Side-chain choices in a minibinder against an ASCH domain protein

The target is an ASCH domain-containing protein from Phyllobacteriaceae, possibly a single domain of it, with this sequence: MLDLPVYTPQNWYWSVGEDARIWSSKARGYVESVPKGTPVTPIKSESDLTDVLAVHDVEGPVVRIPDRVSPAQAEIALYQHDNGILLGRVNALIEAYPYEPVRIWWRKATYISRGHPYLWALSIELGLADEMVDTLFLTAAKL

The starting design is a 65-residue minibinder: SVEETNRSLISFMRFLLDRGGGNPTVLKTLEGMFEMFKRENEVPPEHVREMEEIIEEQRRNVEAQ

Backbone model:
């Protein structure tokens, strides 16, 4: 009679992203369907779902770091991080580097790759850990 | 020119080396820049050797930690 799951983060169903894939917290994976009448909660992304579930010590989907973002996405993410201070620091470093191709890259690149050596140089100078750069890429990819 | 570009890269690598302080991430960065540059350019042996010397100096700095 009452086979519907009780709503808890550990026992719930989520419709993830525009694909509307169904994540089952109990199964710890995507499922093809849920029983008729089962409530399903929409959530914008796997990253958001993992964050929500982590509050309750529940495993969510594996979040993949984007390989690439657009220059606009990168600049907006840098700007938003701390009201433009980080973006200003990036711009100042690029202008100071004794290697003009870095400036050309920053002005003309059609994408910013997570694995680019110029990005590694910037992260060193800014004191950014890999986790923070990953977060910036996740933020940029949503813009 | 090719000569100017190669010497500019060497200057940038020395800039990073001078700030390296035994940091293994600086070593990774120098190696990555060298490999990326070699894929995109034909590099004279004297410039390759100079770039390798910079990388080796940072490697020694890391090992001295």
């Amino acid at each position: 009679m009452l086979d519907l799951p009780v709503y808890t983060p550990q026992n719930w169903y989520w419709s993830v992203g525009e694909d509307a894939r169904i994540w089952s917290s109990k199964a710890r994976g995507y499922v093809e369907s849920v029983p008729k009448g089962t409530p399903v909660t929409p959530i914008k992304s796997e990253s958001d779902l993992t964050d929500v579930l982590a509050v309750h010590d529940v495993e969510g989907p594996v979040v993949r770091i984007p390989d690439r973002v657009s220059p606009a996405q990168a600049e907006i993410a840098l700007y938003q991080h701390d009201n433009g201070i980080l973006l200003g620091r990036v711009n100042a470093l690029i202008e100071a580097y004794p290697y003009e191709p870095v400036r050309i890259w920053w002005r003309k690149a059609t994408y910013i790759s997570r694995g680019h050596p110029y990005l590694w140089a910037l992260s060193i100078e800014l004191g950014l850990a890999d986790e923070m750069v990953d977060t910036l890429f996740l933020t940029a990819a949503k813009l | 020119s090719v000569e100017e570009t190669n010497r500019s890269l060497i200057s940038f690598m020395r800039f990073l080396l001078d700030r390296g302080g035994g940091n293994p991430t600086v070593l990774k960065t120098l190696e990555g820049m060298f490999e990326m540059f070699k894929r995109e350019n034909e590099v004279p042996p004297e410039h390759v050797r100079e770039m390798e010397e910079i990388i080796e100096e940072q490697r020694r700095n890391v090992e001295a930690q």

The site on the target combines the loop residues Tyr97, Pro98, Tyr99 and His116 with the helical residues Val102, Pro117, Tyr118, Trp120, Ala121, Ile124 and Glu125. The binder faces this largely aromatic and nonpolar surface with two helices.

All structures and outcomes here are computed rather than measured. Each trial makes one mutation in the parent sequence, meaning the best binder design so far.

What happens when binder Leu9, in the first helix, changes to Tyr? Predicted affinity is lower. Leucine rests against target Tyr99, whereas the variant cannot be placed reliably, so its contacts offer no explanation. The parent sequence keeps Leu9.

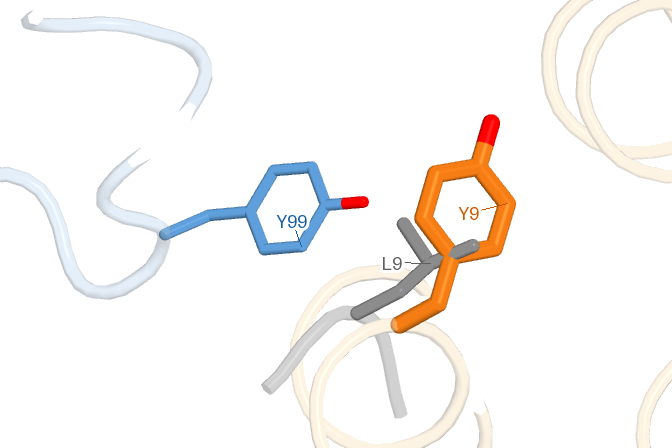
Leu9 to Tyr beside target Tyr99, with the old side chain in gray, the new one in orange and target residues in blue. Here and below, any dashes link polar atoms that lie close in one sampled model; only those that persist from model to model count as bonds in the text.

How does Gly32 to Tyr fare in the binder's second helix? The mutation is expected to reduce affinity and is set aside. Glycine only grazes target Pro117 and Trp120, and with tyrosine no clear binding mode emerges. There may be too little room here for a large ring.

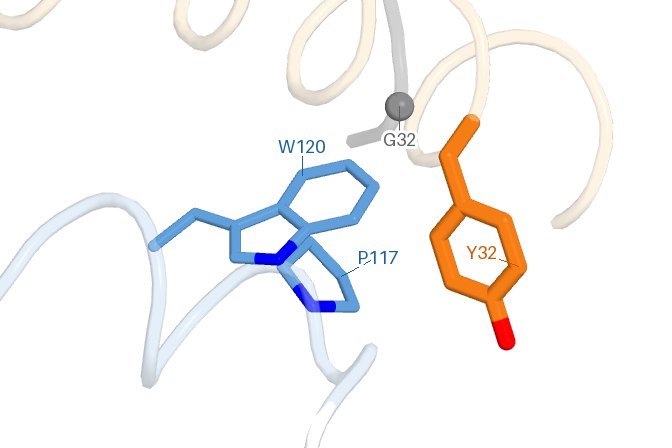
Gly32 to Tyr, with target Pro117 and Trp120.

What does Leu9 to Phe do for the binder? Predicted affinity increases greatly, and Phe9 enters the parent sequence. Like leucine, it lies against target Tyr99. Elsewhere, binder Ser11, Phe12 and Phe37 gain contacts with target Pro98, Tyr118 and Tyr99, respectively, while binder Ser8 loses its hydrogen bond to the Pro98 backbone. An aromatic ring probably fits Tyr99 better, provided it lacks the hydroxyl that tyrosine brings.

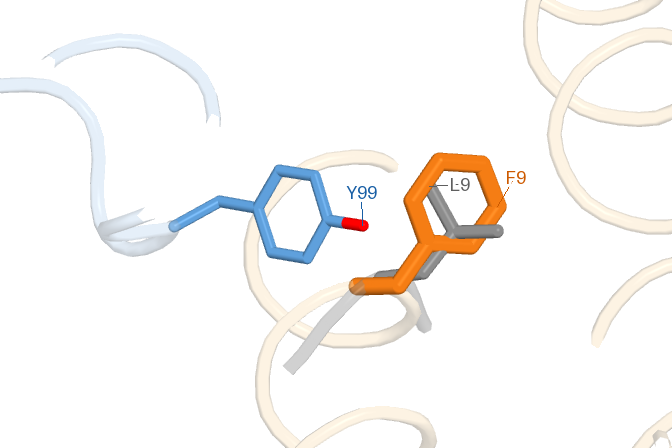
Leu9 to Phe, with target Tyr99.

And if binder Phe9 changes to Gly? The modelled interface deteriorates sharply, so Phe9 stays. Without a side chain, this position hardly reaches target Tyr99. Lost packing is the likely cause, and glycine's flexibility may also weaken the helix.

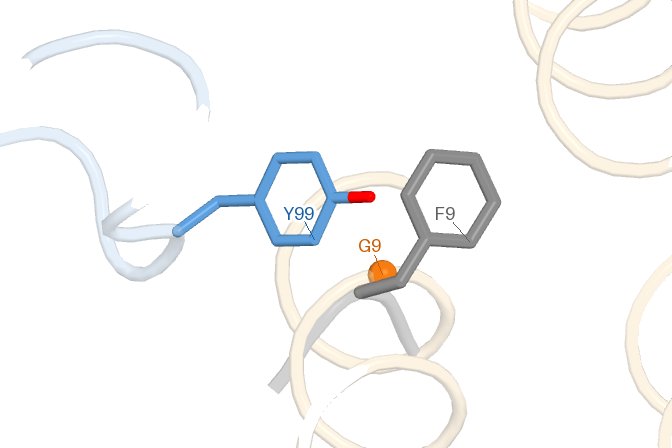
Phe9 to Gly, with target Tyr99.

What follows from Met36 to Gln in the binder's second helix? Predicted affinity is much lower, and methionine is retained. Met36 nestles against target His116, Pro117 and Tyr118, but the glutamine variant has no dependable placement. A polar amide of similar length seems a poor substitute for a thioether against these rings.

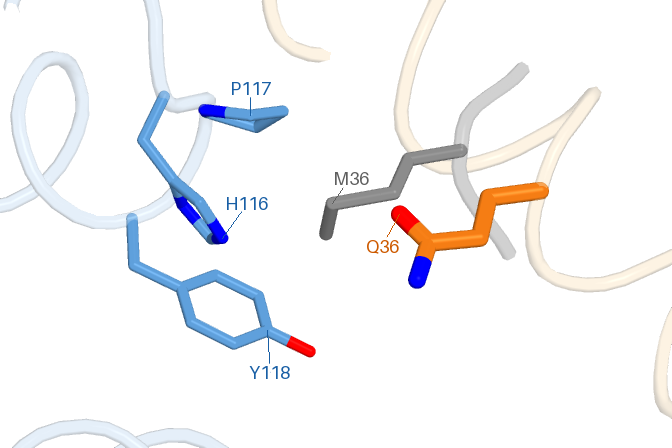
Met36 to Gln, with target His116, Pro117 and Tyr118.

How does the binder respond to Phe9 to Trp? This mutation is predicted to be very damaging and is dropped. Phenylalanine's packing against target Tyr99 gives way to an uncertain arrangement of the complex. The double ring may be too bulky, suggesting that size and shape matter here as well as aromatic character.

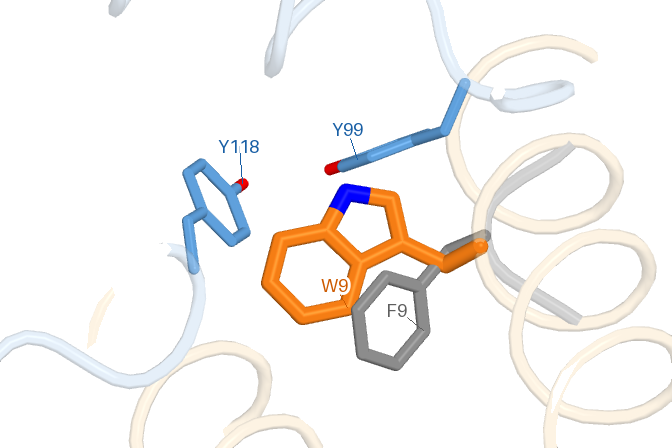
Phe9 to Trp, overlaid on the parent's pose, with target Tyr99 and Tyr118.

What is the effect of Thr29 to Gln in the binder's second helix? Predicted affinity decreases steeply, so Thr29 remains. Threonine sits against target Trp120, Ala121 and Ile124, while the variant finds no convincing position. A compact side chain plausibly fits this nonpolar patch where a longer, polar one cannot.

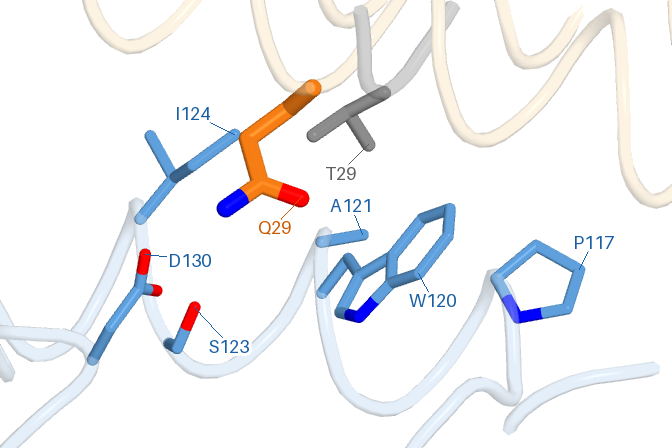
Thr29 to Gln, with target residues including Trp120, Ala121 and Ile124.

What comes of Phe15 to Tyr in the binder's first helix? The modelled interface improves, and Tyr15 joins Phe9 in the parent sequence. Phenylalanine contacts target Tyr97 and Pro98. Tyrosine keeps Pro98 and trades Tyr97 for packing and a hydrogen bond with target Glu125. Binder Met33 also gains contact with target Tyr118, while binder Ser11 and Phe12 lose Pro98, and Phe12 loses Tyr118. The new hydrogen bond may outweigh these losses, since a carboxylate is a good partner for a hydroxyl.

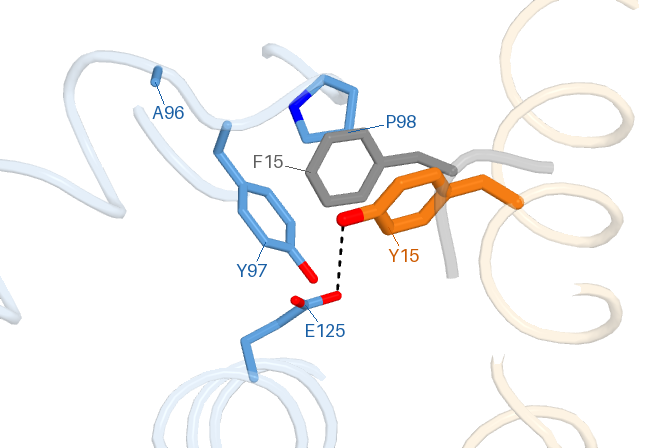
Phe15 to Tyr, with target Ala96, Tyr97, Pro98 and Glu125.

Where does Phe37 to Leu, in the second helix, leave the binder? Its predicted affinity is lower, and Phe37 is kept. The ring now only brushes target Tyr99, and leucine makes no lasting contact with the target. Binder Met33 loses target Tyr118, although binder Lys28 gains a salt bridge to target Asp130. Phe37 may help by supporting neighboring side chains.

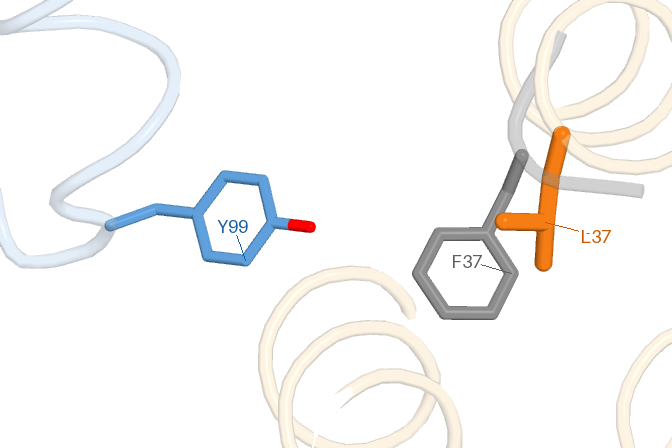
Phe37 to Leu, with target Tyr99.

What about Phe12 to Leu in the binder's first helix? The mutation is expected to reduce affinity and is not carried forward. Phenylalanine touches target Tyr97, Tyr99 and Val102, while leucine reaches only the tyrosines. A branched side chain may match those rings less well than a flat one does.

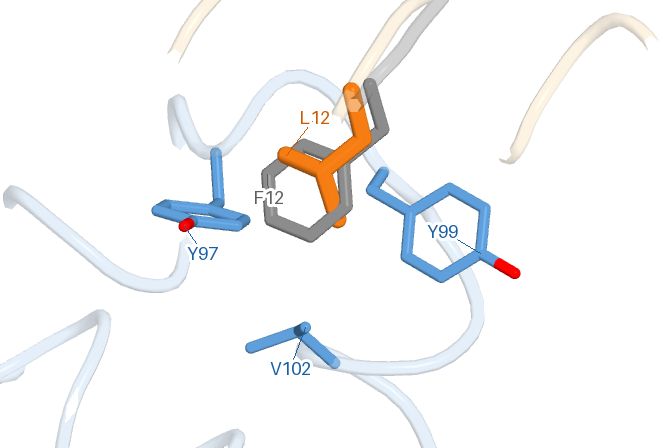
Phe12 to Leu, with target Tyr97, Tyr99 and Val102.

How does Leu16 to Ala, in the same binder helix, turn out? Predicted affinity is far lower, so leucine stays. Leu16 makes only glancing contact with target Tyr97 and Glu125, yet the alanine variant has no well-defined bound position. Such light contacts do not explain so large an effect. Perhaps leucine helps hold the binder's helices together.

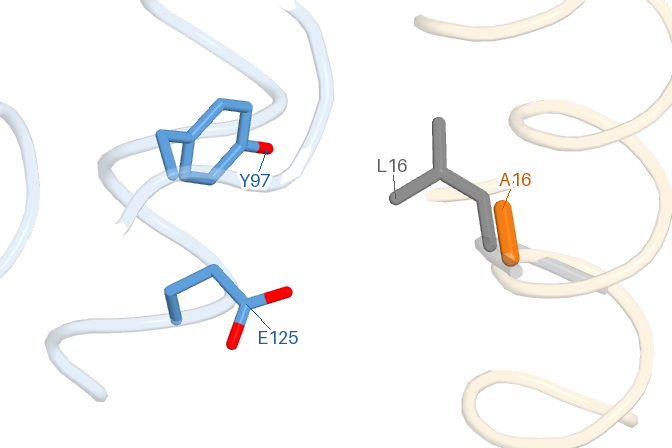
Leu16 to Ala, overlaid on the parent's pose, with target Tyr97 and Glu125.

What happens with Met33 to Leu in the binder's second helix? Predicted affinity is higher, and the parent sequence takes on Leu33. Both side chains lie against target Pro117 and Tyr118, so the contacts do not account for the gain. Leucine is less flexible and may fill the same space at a smaller cost in lost motion.

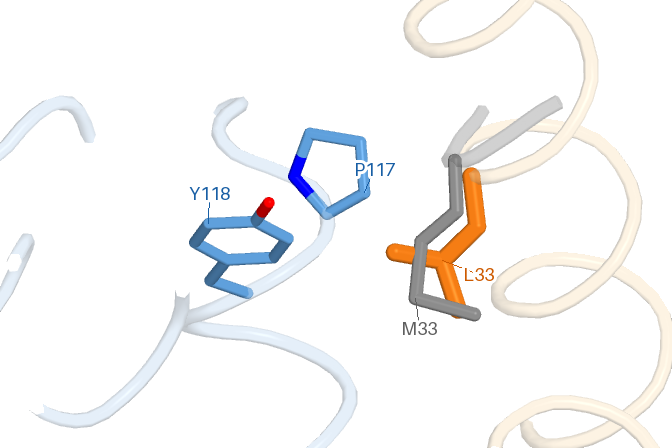
Met33 to Leu, with target Pro117 and Tyr118.

How does binder Phe12 to Tyr compare? It is predicted to be tolerated, with no clear gain, and Phe12 remains. Tyrosine preserves the packing against target Tyr97, Tyr99 and Val102 and adds a hydrogen bond to Tyr97. That bond may only repay the cost of taking the hydroxyl out of water.

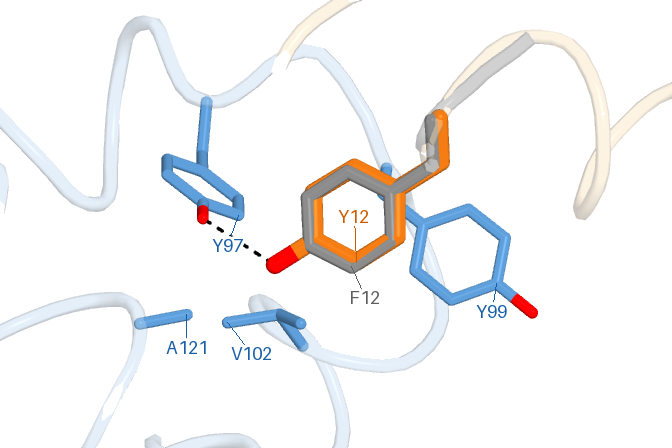
Phe12 to Tyr, with target Tyr97, Tyr99, Val102 and Ala121.

What does Val26 to Phe do in the binder's second helix? The modelled interface deteriorates, and valine is retained. Either residue contacts target Ile124, but with phenylalanine present, binder Thr29 loses its own contact there. The larger ring may disturb the fit around Ile124.

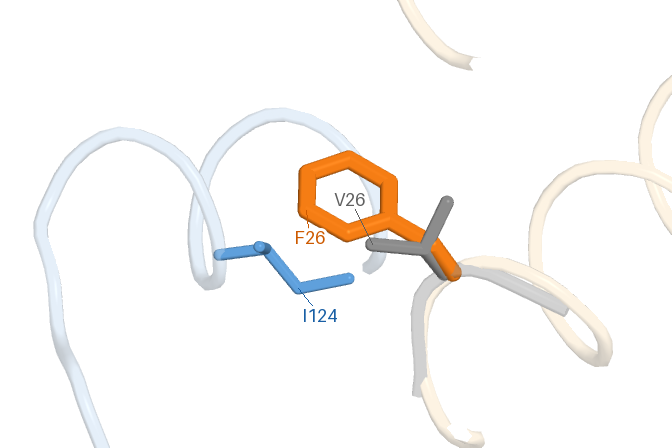
Val26 to Phe, with target Ile124.

And if the neighboring binder residue Thr25 changes to Arg? Predicted affinity is about the same, so Thr25 stays. Arginine keeps the contact with target Ile124 and adds hydrogen bonds to target Ser123 and the Leu128 backbone, plus a salt bridge to Asp130. However, binder Arg19 and Thr29 lose packing against target Glu125 and Ile124, respectively. The gains and losses may cancel.

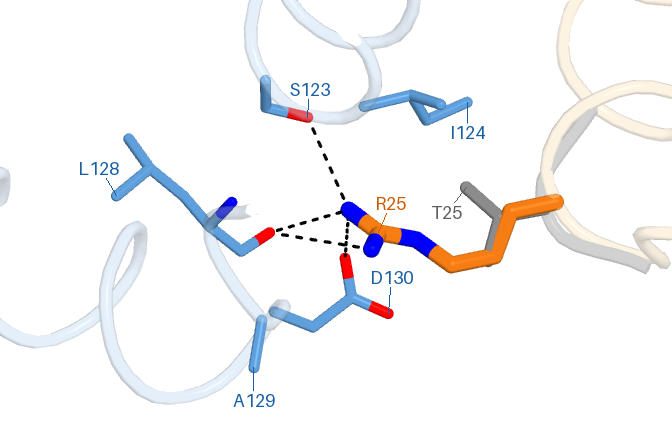
Thr25 to Arg, with target Ser123, Ile124, Leu128, Ala129 and Asp130.

What results from binder Phe12 to His? Predicted affinity is essentially unchanged, and the parent sequence stands. Histidine packs against target Tyr97 and Tyr99 and hydrogen-bonds to Tyr97, which binder Tyr15 now also touches. Like leucine, it misses target Val102, so that contact appears dispensable when a flat ring and these added interactions are present.

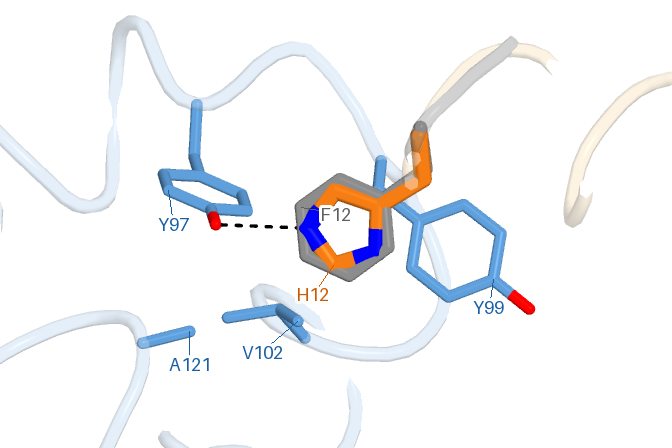
Phe12 to His, with target Tyr97, Tyr99, Val102 and Ala121.

The best design overall carries Leu9 to Phe, Phe15 to Tyr and Met33 to Leu. Its interface is modelled with confidence, and its predicted affinity is much higher than that of the starting design. Its sequence is: SVEETNRSFISFMRYLLDRGGGNPTVLKTLEGLFEMFKRENEVPPEHVREMEEIIEEQRRNVEAQ

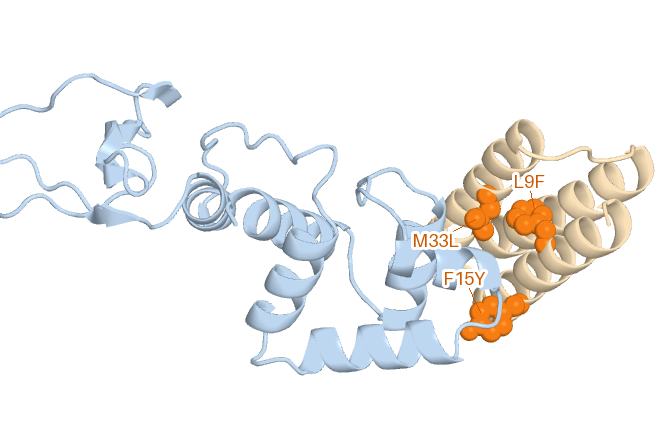
The final complex, with the target in pale blue, the binder in pale orange and the side chains that differ from the start as orange spheres.

On the binder's first helix, the predictions favor phenylalanine at position 9 against target Tyr99, a flat ring at 12 against Tyr97 and Tyr99, and tyrosine at 15 bonding to Glu125, which also forms a salt bridge with binder Arg19. On the second helix, they favor compact Val26 and Thr29 by target Ile124, with nonpolar Leu33 and Met36 over target Pro117 and Tyr118. Binder Thr25 and Lys28 add packing against target Ile124 and Trp120, and binder Leu16 and Phe37 appear worth keeping despite little direct contact.

The predictions disfavor glycine, tyrosine or tryptophan at binder position 9, large rings at 26 and 32, glutamine at 29 and 36, and smaller aliphatic replacements at 12, 16 and 37. Extra hydrogen bonds or salt bridges do not by themselves ensure higher predicted affinity on this surface.